The target is 2-amino-4-hydroxy-6-hydroxymethyldihydropteridine diphosphokinase from Actinomycetota.

Target sequence: MARTYLALGSNLGNRIEYLRQAVCSIPGQVRCSRVYETEPIQAPEGSGPFLNAVVGFDYAADKRALLDLVHELELQAKRERNQINGPRTLDVDVIYVEGMFSIDPLMTVPHPRCAERAFVIAPLFELDPELAGQLNRKMAEEIGLALNQQLSCPYPGVWIYSESIC

Starting binder sequence: MEKPDFESMTAEELIDYIYQEFEEILEELREENPDLSESELEELAAEYLEENQPWYGEIAEVYKKIMERLQ

The predicted pose of the binder on its target:
Amino acid sequence: MARTYLALGSNLGNRIEYLRQAVCSIPGQVRCSRVYETEPIQAPEGSGPFLNAVVGFDYAADKRALLDLVHELELQAKRERNQINGPRTLDVDVIYVEGMFSIDPLMTVPHPRCAERAFVIAPLFELDPELAGQLNRKMAEEIGLALNQQLSCPYPGVWIYSESIC
Amino acid sequence: MEKPDFESMTAEELIDYIYQEFEEILEELREENPDLSESELEELAAEYLEENQPWYGEIAEVYKKIMERLQ
Repeated sequence: MARTYLALGSNLGNRIEYLRQAVCSIPGQVRCSRVYETEPIQAPEGSGPFLNAVVGFDYAADKRALLDLVHELELQAKRERNQINGPRTLDVDVIYVEGMFSIDPLMTVPHPRCAERAFVIAPLFELDPELAGQLNRKMAEEIGLALNQQLSCPYPGVWIYSESIC
Repeated sequence: MEKPDFESMTAEELIDYIYQEFEEILEELREENPDLSESELEELAAEYLEENQPWYGEIAEVYKKIMERLQ
């Protein structure tokens, strides 16, 4: 079993429900960050703001098993809508898997661009401040100070939207 | 084709290099297999890339070293 973190994002439809359904489909005990709302970055026209959260759980340190899990979570969101070519309903990215590194285009772990995104680092900090600091020390320090002061906007463009969905 | 100096590349450059080759394979498979879904094509392309890219293992090791330093 390996410590695993996923970033979940949704910007269309019942965004909270998509996040909740994804958490319910992850086996075992799941820890969830609060839900953040973020400004869309380079999103298609008509996209609303994203809701983002990070979830942590122990899982098999096996690339195929993780790929199947991520695929099923995203596929479940597509089945609910019958929208094969519609806007994205749920994005699932692998932030970190203890002891795993992968350059596979289908599942890059860790993904190099996650460390630059406040909508990943802020919710991750709630679950694993040490890892958040390892990925981006300066951003994690700024977010940590803001969260300690209970600010609702811990970093520019990222707002606390609701409590944890766990 | 001349071998890139992977040790001098950033994590983002290494991933972009792999994705470019993946996309080229995917395009060829799509043309050859018009009846396969995009998901099926992506699985085939990723498998082909891992089995046939001459420096795949080296790129993976360089990437691992870079990402371990961020810890």

All structures and binding effects described here are computed predictions, not experimental measurements.

## Variant 1: E12H+Y56S

I'd call E12H+Y56S a heavy loser for predicted binding, so the starting binder remains the working design. Originally, binder E12 rests against target P112, near the like-charged E116, and binder Y56 lies against target I103. The variant cannot be placed reliably, so its contacts are unknown. Stripping the aromatic ring from beside I103 is a plausible cause, but the histidine may also contribute.

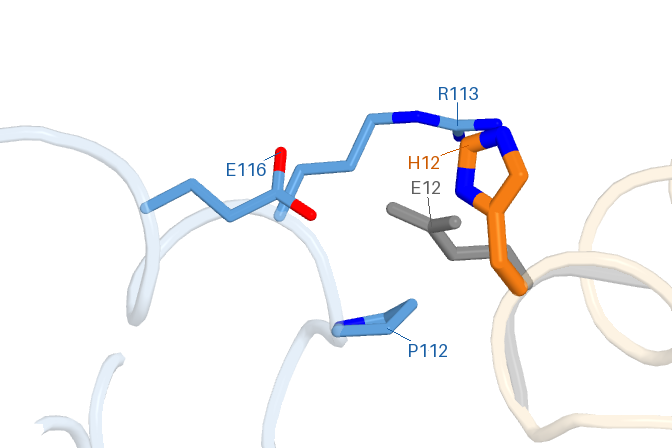
E12H, overlaid on the earlier design's pose near target P112, R113 and E116, with the old side chain gray, the new one orange and target residues blue. Dashes in these pictures mark polar contacts in a single prediction; the discussion ignores those that don't recur across predictions.

## Variant 2: I59V+M67L

Put simply, I59V+M67L makes the binder stick less tightly in the model, and it is dropped. Both third-helix positions keep their target partners: I103 for residue 59, and F101 and P110 for residue 67. Contacts shift elsewhere, with binder E68 leaving target F101 and binder Y63 reaching it. Shorter side chains may fit less snugly, but the contacts give no clear explanation.

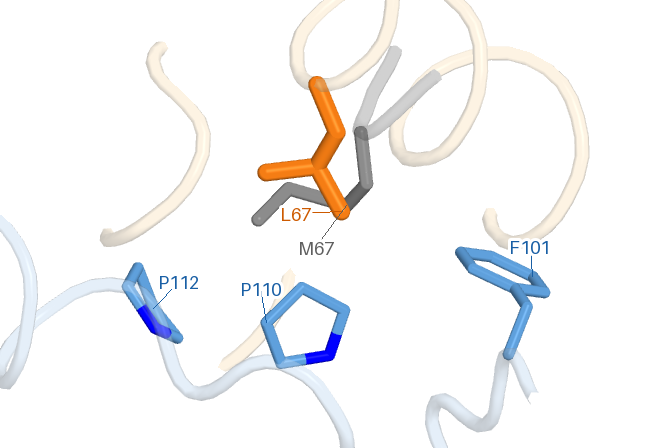
M67L beside target F101, P110 and P112.

## Variant 3: I15M+I18T

Here's what I15M+I18T does: it leaves predicted affinity about the same, and the working design stands. Binder M15 keeps target T108 and P112, gives up I103, and reaches H111 and R113. The smaller, polar T18 keeps target I103 but loses P105. Methionine's extra reach may offset the losses, or both replacements may matter little.

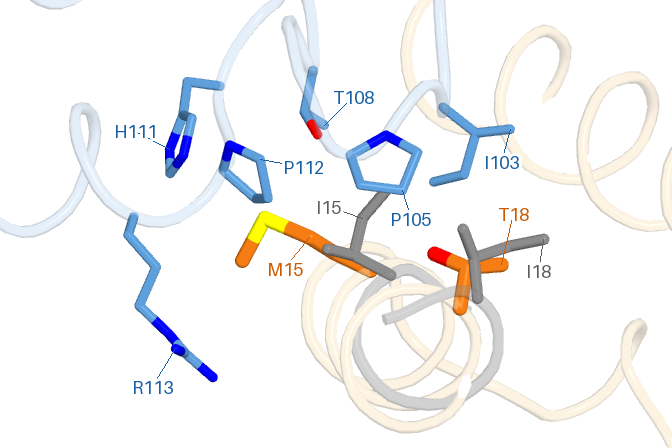
I15M+I18T with target I103, P105, T108, H111, P112 and R113.

## Variant 4: A11G+Y19V

I'd call A11G+Y19V neutral for predicted binding, and it is not kept. Binder residue 11 only grazes target P112 in either form. Binder Y19 lies against target P105 and hydrogen-bonds to T108, whereas valine loses the bond and just brushes P105. The tyrosine's contacts therefore seem dispensable.

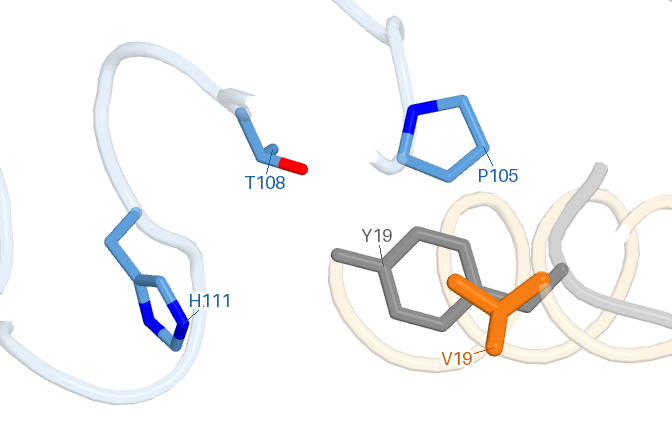
Y19V near target P105, T108 and H111.

## Variant 5: I18V+M67S

With I18V+M67S, the binder is expected to stick much as before, so nothing carries forward. Binder V18 keeps target P105 and loses I103. Binder S67, though small and polar, still meets target F101 and P110, as methionine does. Position 67 apparently does not need a long hydrophobic side chain.

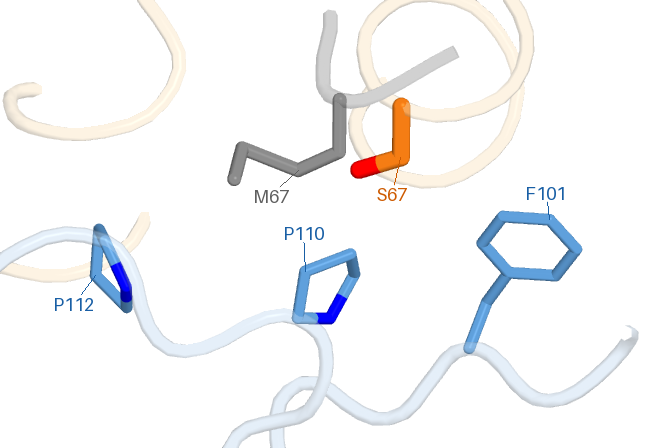
M67S beside target F101, P110 and P112.

## Variant 6: L70M+Q71N

L70M+Q71N keeps computed affinity roughly unchanged and is set aside. Binder residue 70 skims target Q134 and L135 as either leucine or methionine. Binder N71 settles against target Q134, where glutamine has only glancing contact with Y96, F101 and Q134. The binder's C-terminus looks peripheral to the interface.

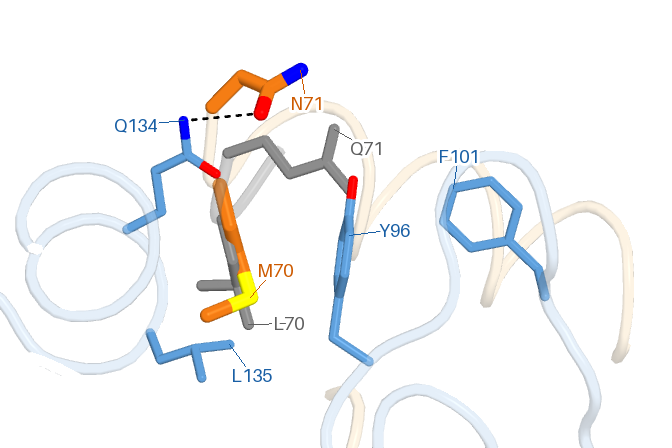
L70M+Q71N near target Y96, F101, Q134 and L135.

## Variant 7: A11P+E12D

I'd rate A11P+E12D as neutral for predicted binding, and the working design stays. Binder P11, like alanine, hardly reaches target P112. The shorter acid D12 trades glutamate's contact with target P112, and its closeness to the negative E116, for a salt bridge to R113. That pairing looks better but brings no clear gain, perhaps because water competes for charged groups at a protein's surface.

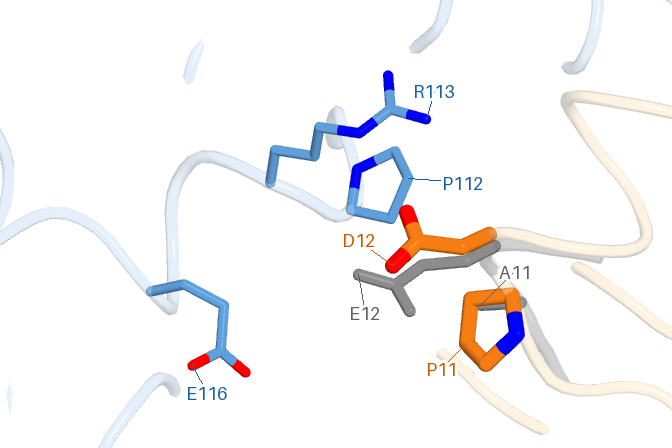
A11P+E12D near target P112, R113 and E116.

## Variant 8: Y19F+S39E

Put simply, Y19F+S39E leaves the modelled grip about as it was, and it is not adopted. Lacking the hydroxyl, binder F19 cannot hydrogen-bond to target T108, and it only brushes P105. Binder E39 makes no more than serine's faint contact with target H71. As in variant 4, the hydrogen bond from position 19 appears optional.

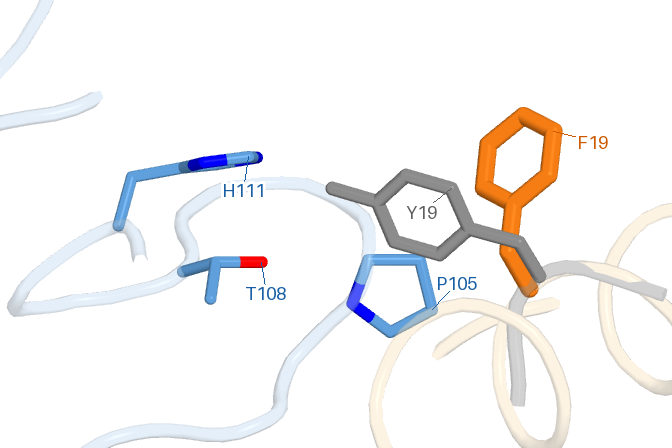
Y19F near target P105, T108 and H111.

## Variant 9: F22I+M67A

F22I+M67A lowers predicted affinity sharply and is discarded. In the working design, binder F22 covers target P105 and L106, while binder M67 meets target F101 and P110. The model finds no dependable arrangement for the variant. Since serine is tolerated at 67, the loss of the F22 ring is the stronger suspect, although neither replacement is tested alone.

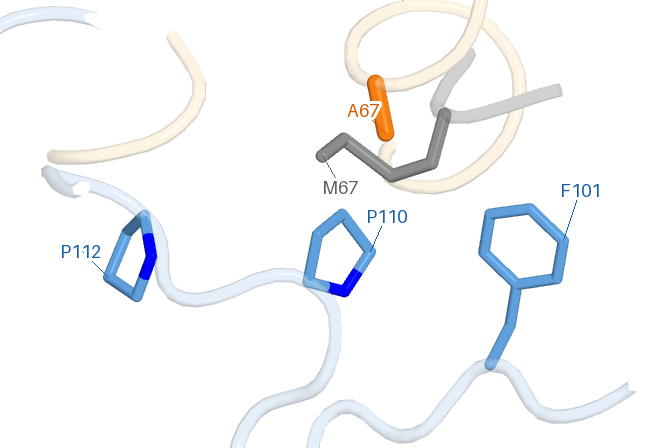
M67A with target F101, P110 and P112.

## Variant 10: S39W+Y63F

I'd call S39W+Y63F a winner for predicted binding, and it becomes the working design. Where serine scarcely reaches target H71, binder W39 spreads across L67, H71 and L106, extending the second helix's contact onto a target helix. Binder F63 gives up tyrosine's hydrogen bond to the backbone of target P110, keeps I103, and nestles against V109, P110 and P112.

Both replacements plausibly bury more nonpolar surface, so the credit cannot be divided. Meanwhile, binder E42 takes over the contact with target L106 from binder E43, which now sits near the like-charged target D68.

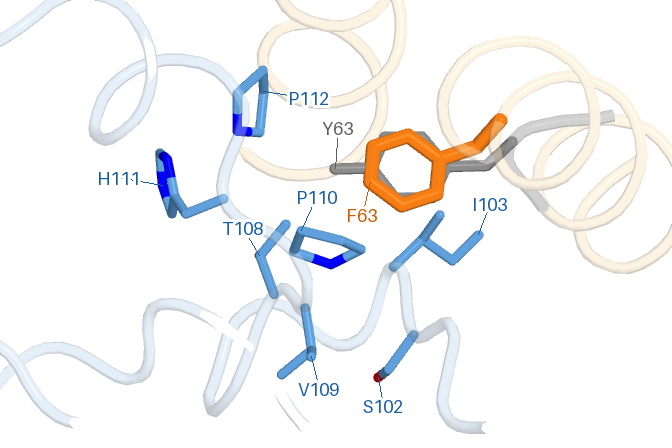
Y63F among target S102, I103, T108, V109, P110, H111 and P112.

## Variant 11: Y56R+K64F

Y56R+K64F is predicted to make the binder stick less tightly, and it is not kept. Binder R56 still meets target I103, and binder F64 meets target F101 as lysine does, but binder A60 loses touch with I103. A charged arginine may cover that hydrophobic residue less well than tyrosine. This fits variant 1, which also removes Y56, though F64 could share the blame.

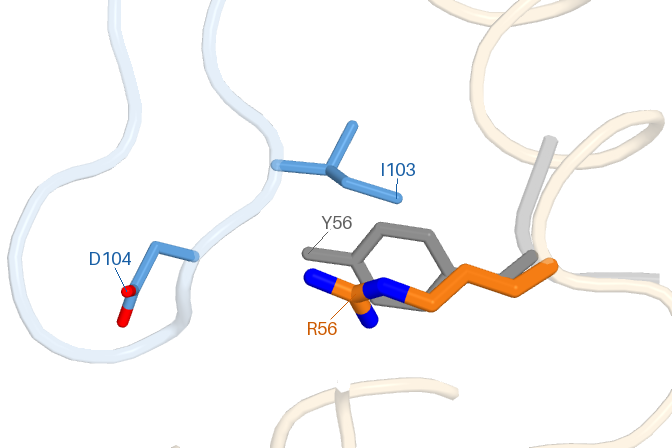
Y56R beside target I103 and D104.

## Variant 12: I15M+E43L

Here's what I15M+E43L does: it raises predicted affinity, and both replacements join the working design. Binder M15 keeps target T108 and P112 while exchanging I103 for H111. Binder L43 only grazes target R64 and L106, but it removes the negative charge near target D68. Binder W39 loses its contact with L106.

Because I15M also appears in neutral variant 3, relief of charge repulsion is an appealing explanation. The background and accompanying replacement differ, however, so this remains an inference.

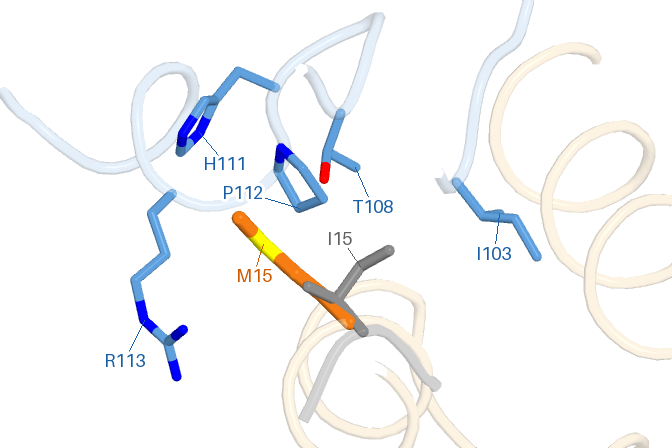
I15M with target I103, T108, H111, P112 and R113.

## Variant 13: A60W+F63Y

I'd call A60W+F63Y a loser for predicted binding, and the working design stands. Binder W60 keeps alanine's contact with target I103, adds F101, and hydrogen-bonds to the F101 backbone. Binder Y63 regains the hydrogen bond to target P110 and keeps I103 and T108, but loses V109 and P112. The bulky tryptophan may disturb the fit around I103 by more than the added bonds repay.

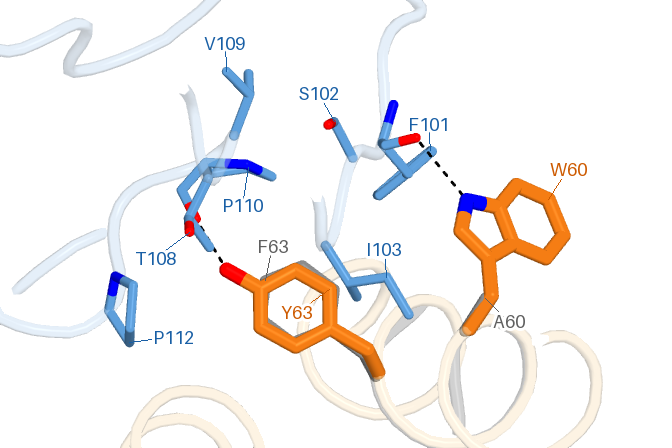
A60W+F63Y with target F101, S102, I103, T108, V109, P110 and P112.

## Variant 14: M15D+L70T

With M15D+L70T, the binder is expected to hold on about as tightly, so neither replacement is kept. Binder D15 exchanges methionine's contacts with target T108, H111 and P112 for a hydrogen bond to T108 and a salt bridge to R113. Binder T70 remains at the fringe, by target Q134 and L135. Position 15 seems to accept polar as well as nonpolar chemistry.

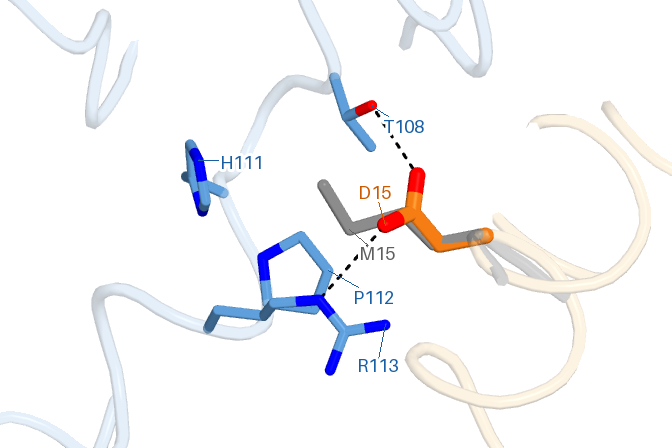
M15D near target T108, H111, P112 and R113.

## Variant 15: F22M+F63L

F22M+F63L lowers computed affinity and is dropped. Binder M22 still meets target P105 and L106. Binder L63 keeps target I103 and gains F101, but loses T108, V109 and P112, while binder I18 and M67 lose I103 and F101, respectively. Leucine probably cannot span this loop as a ring does. The replacement at 22 may also cost something, consistent with variant 9.

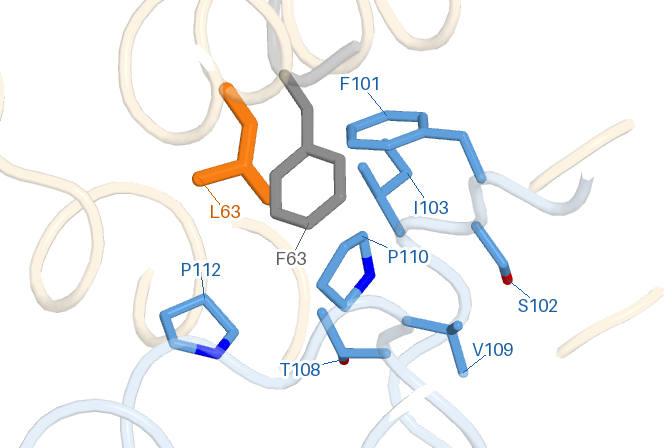
F63L with target F101, S102, I103, T108, V109, P110 and P112.

## Variant 16: M15A+F63Y

I'd call M15A+F63Y neutral for predicted binding, and it is not adopted. Binder A15 keeps target P112 but no longer reaches T108 or H111. Binder Y63 loses target V109, retains I103, T108 and P112, and hydrogen-bonds to the P110 backbone. Either aromatic residue thus appears workable at 63. This points toward A60W in variant 13 and S39W in variant 10, without isolating either.

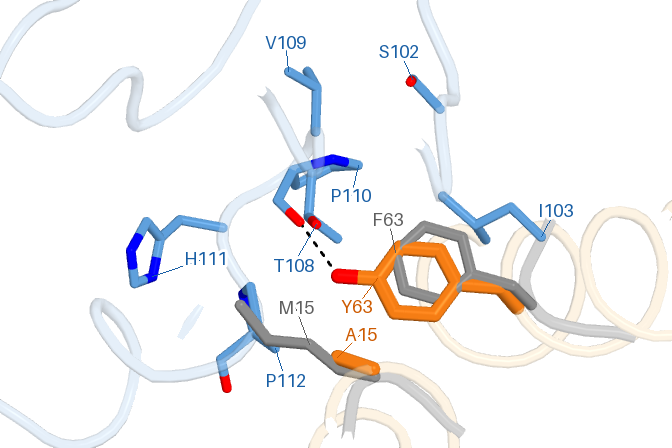
M15A+F63Y with target S102, I103, T108, V109, P110, H111 and P112.

## The resulting design

The best design is variant 12, which carries I15M+S39W+E43L+Y63F. It is predicted to bind far better than the starting binder, and its interface is modelled with confidence.

Final binder sequence: MEKPDFESMTAEELMDYIYQEFEEILEELREENPDLSEWELELLAAEYLEENQPWYGEIAEVFKKIMERLQ

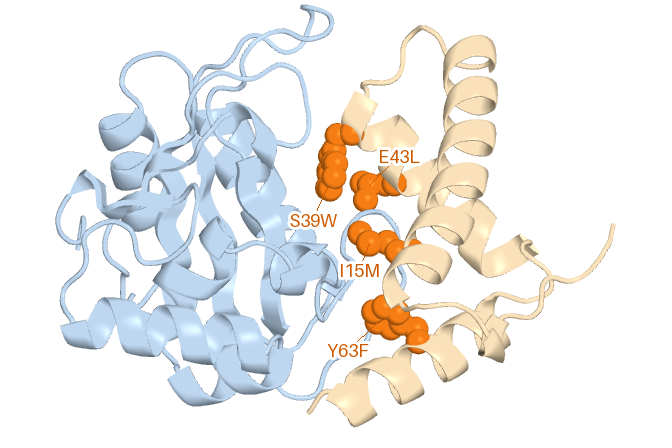
The whole final complex, with the target pale blue, the binder pale orange and side chains that differ from the start as orange spheres.

## What this target wants

The predictions favor hydrophobic coverage of the target loop from F101 to P112. Binder I18, Y56, I59, A60 and F63 surround target I103, and binder F22 covers P105 and L106. The better designs keep aromatic rings at binder 22, 56 and 63, with either phenylalanine or tyrosine at 63, and a small residue at 60. They also favor tryptophan at binder 39, against target L67 and H71, and an uncharged residue at 43, near target D68. Binder D16 forms a salt bridge to target R113 in both the starting and final designs, but its contribution is untested.

Binder positions 11, 15, 18, 19, 70 and 71 tolerate the replacements tried, while results at 67 are mixed. The predictions argue against removing the rings at 22, 56 or 63, adding bulk at 60, or shortening 59, though each warning rests on paired replacements. New hydrogen bonds and salt bridges bring no clear predicted gain here, so they look like a poor trade for close nonpolar fit.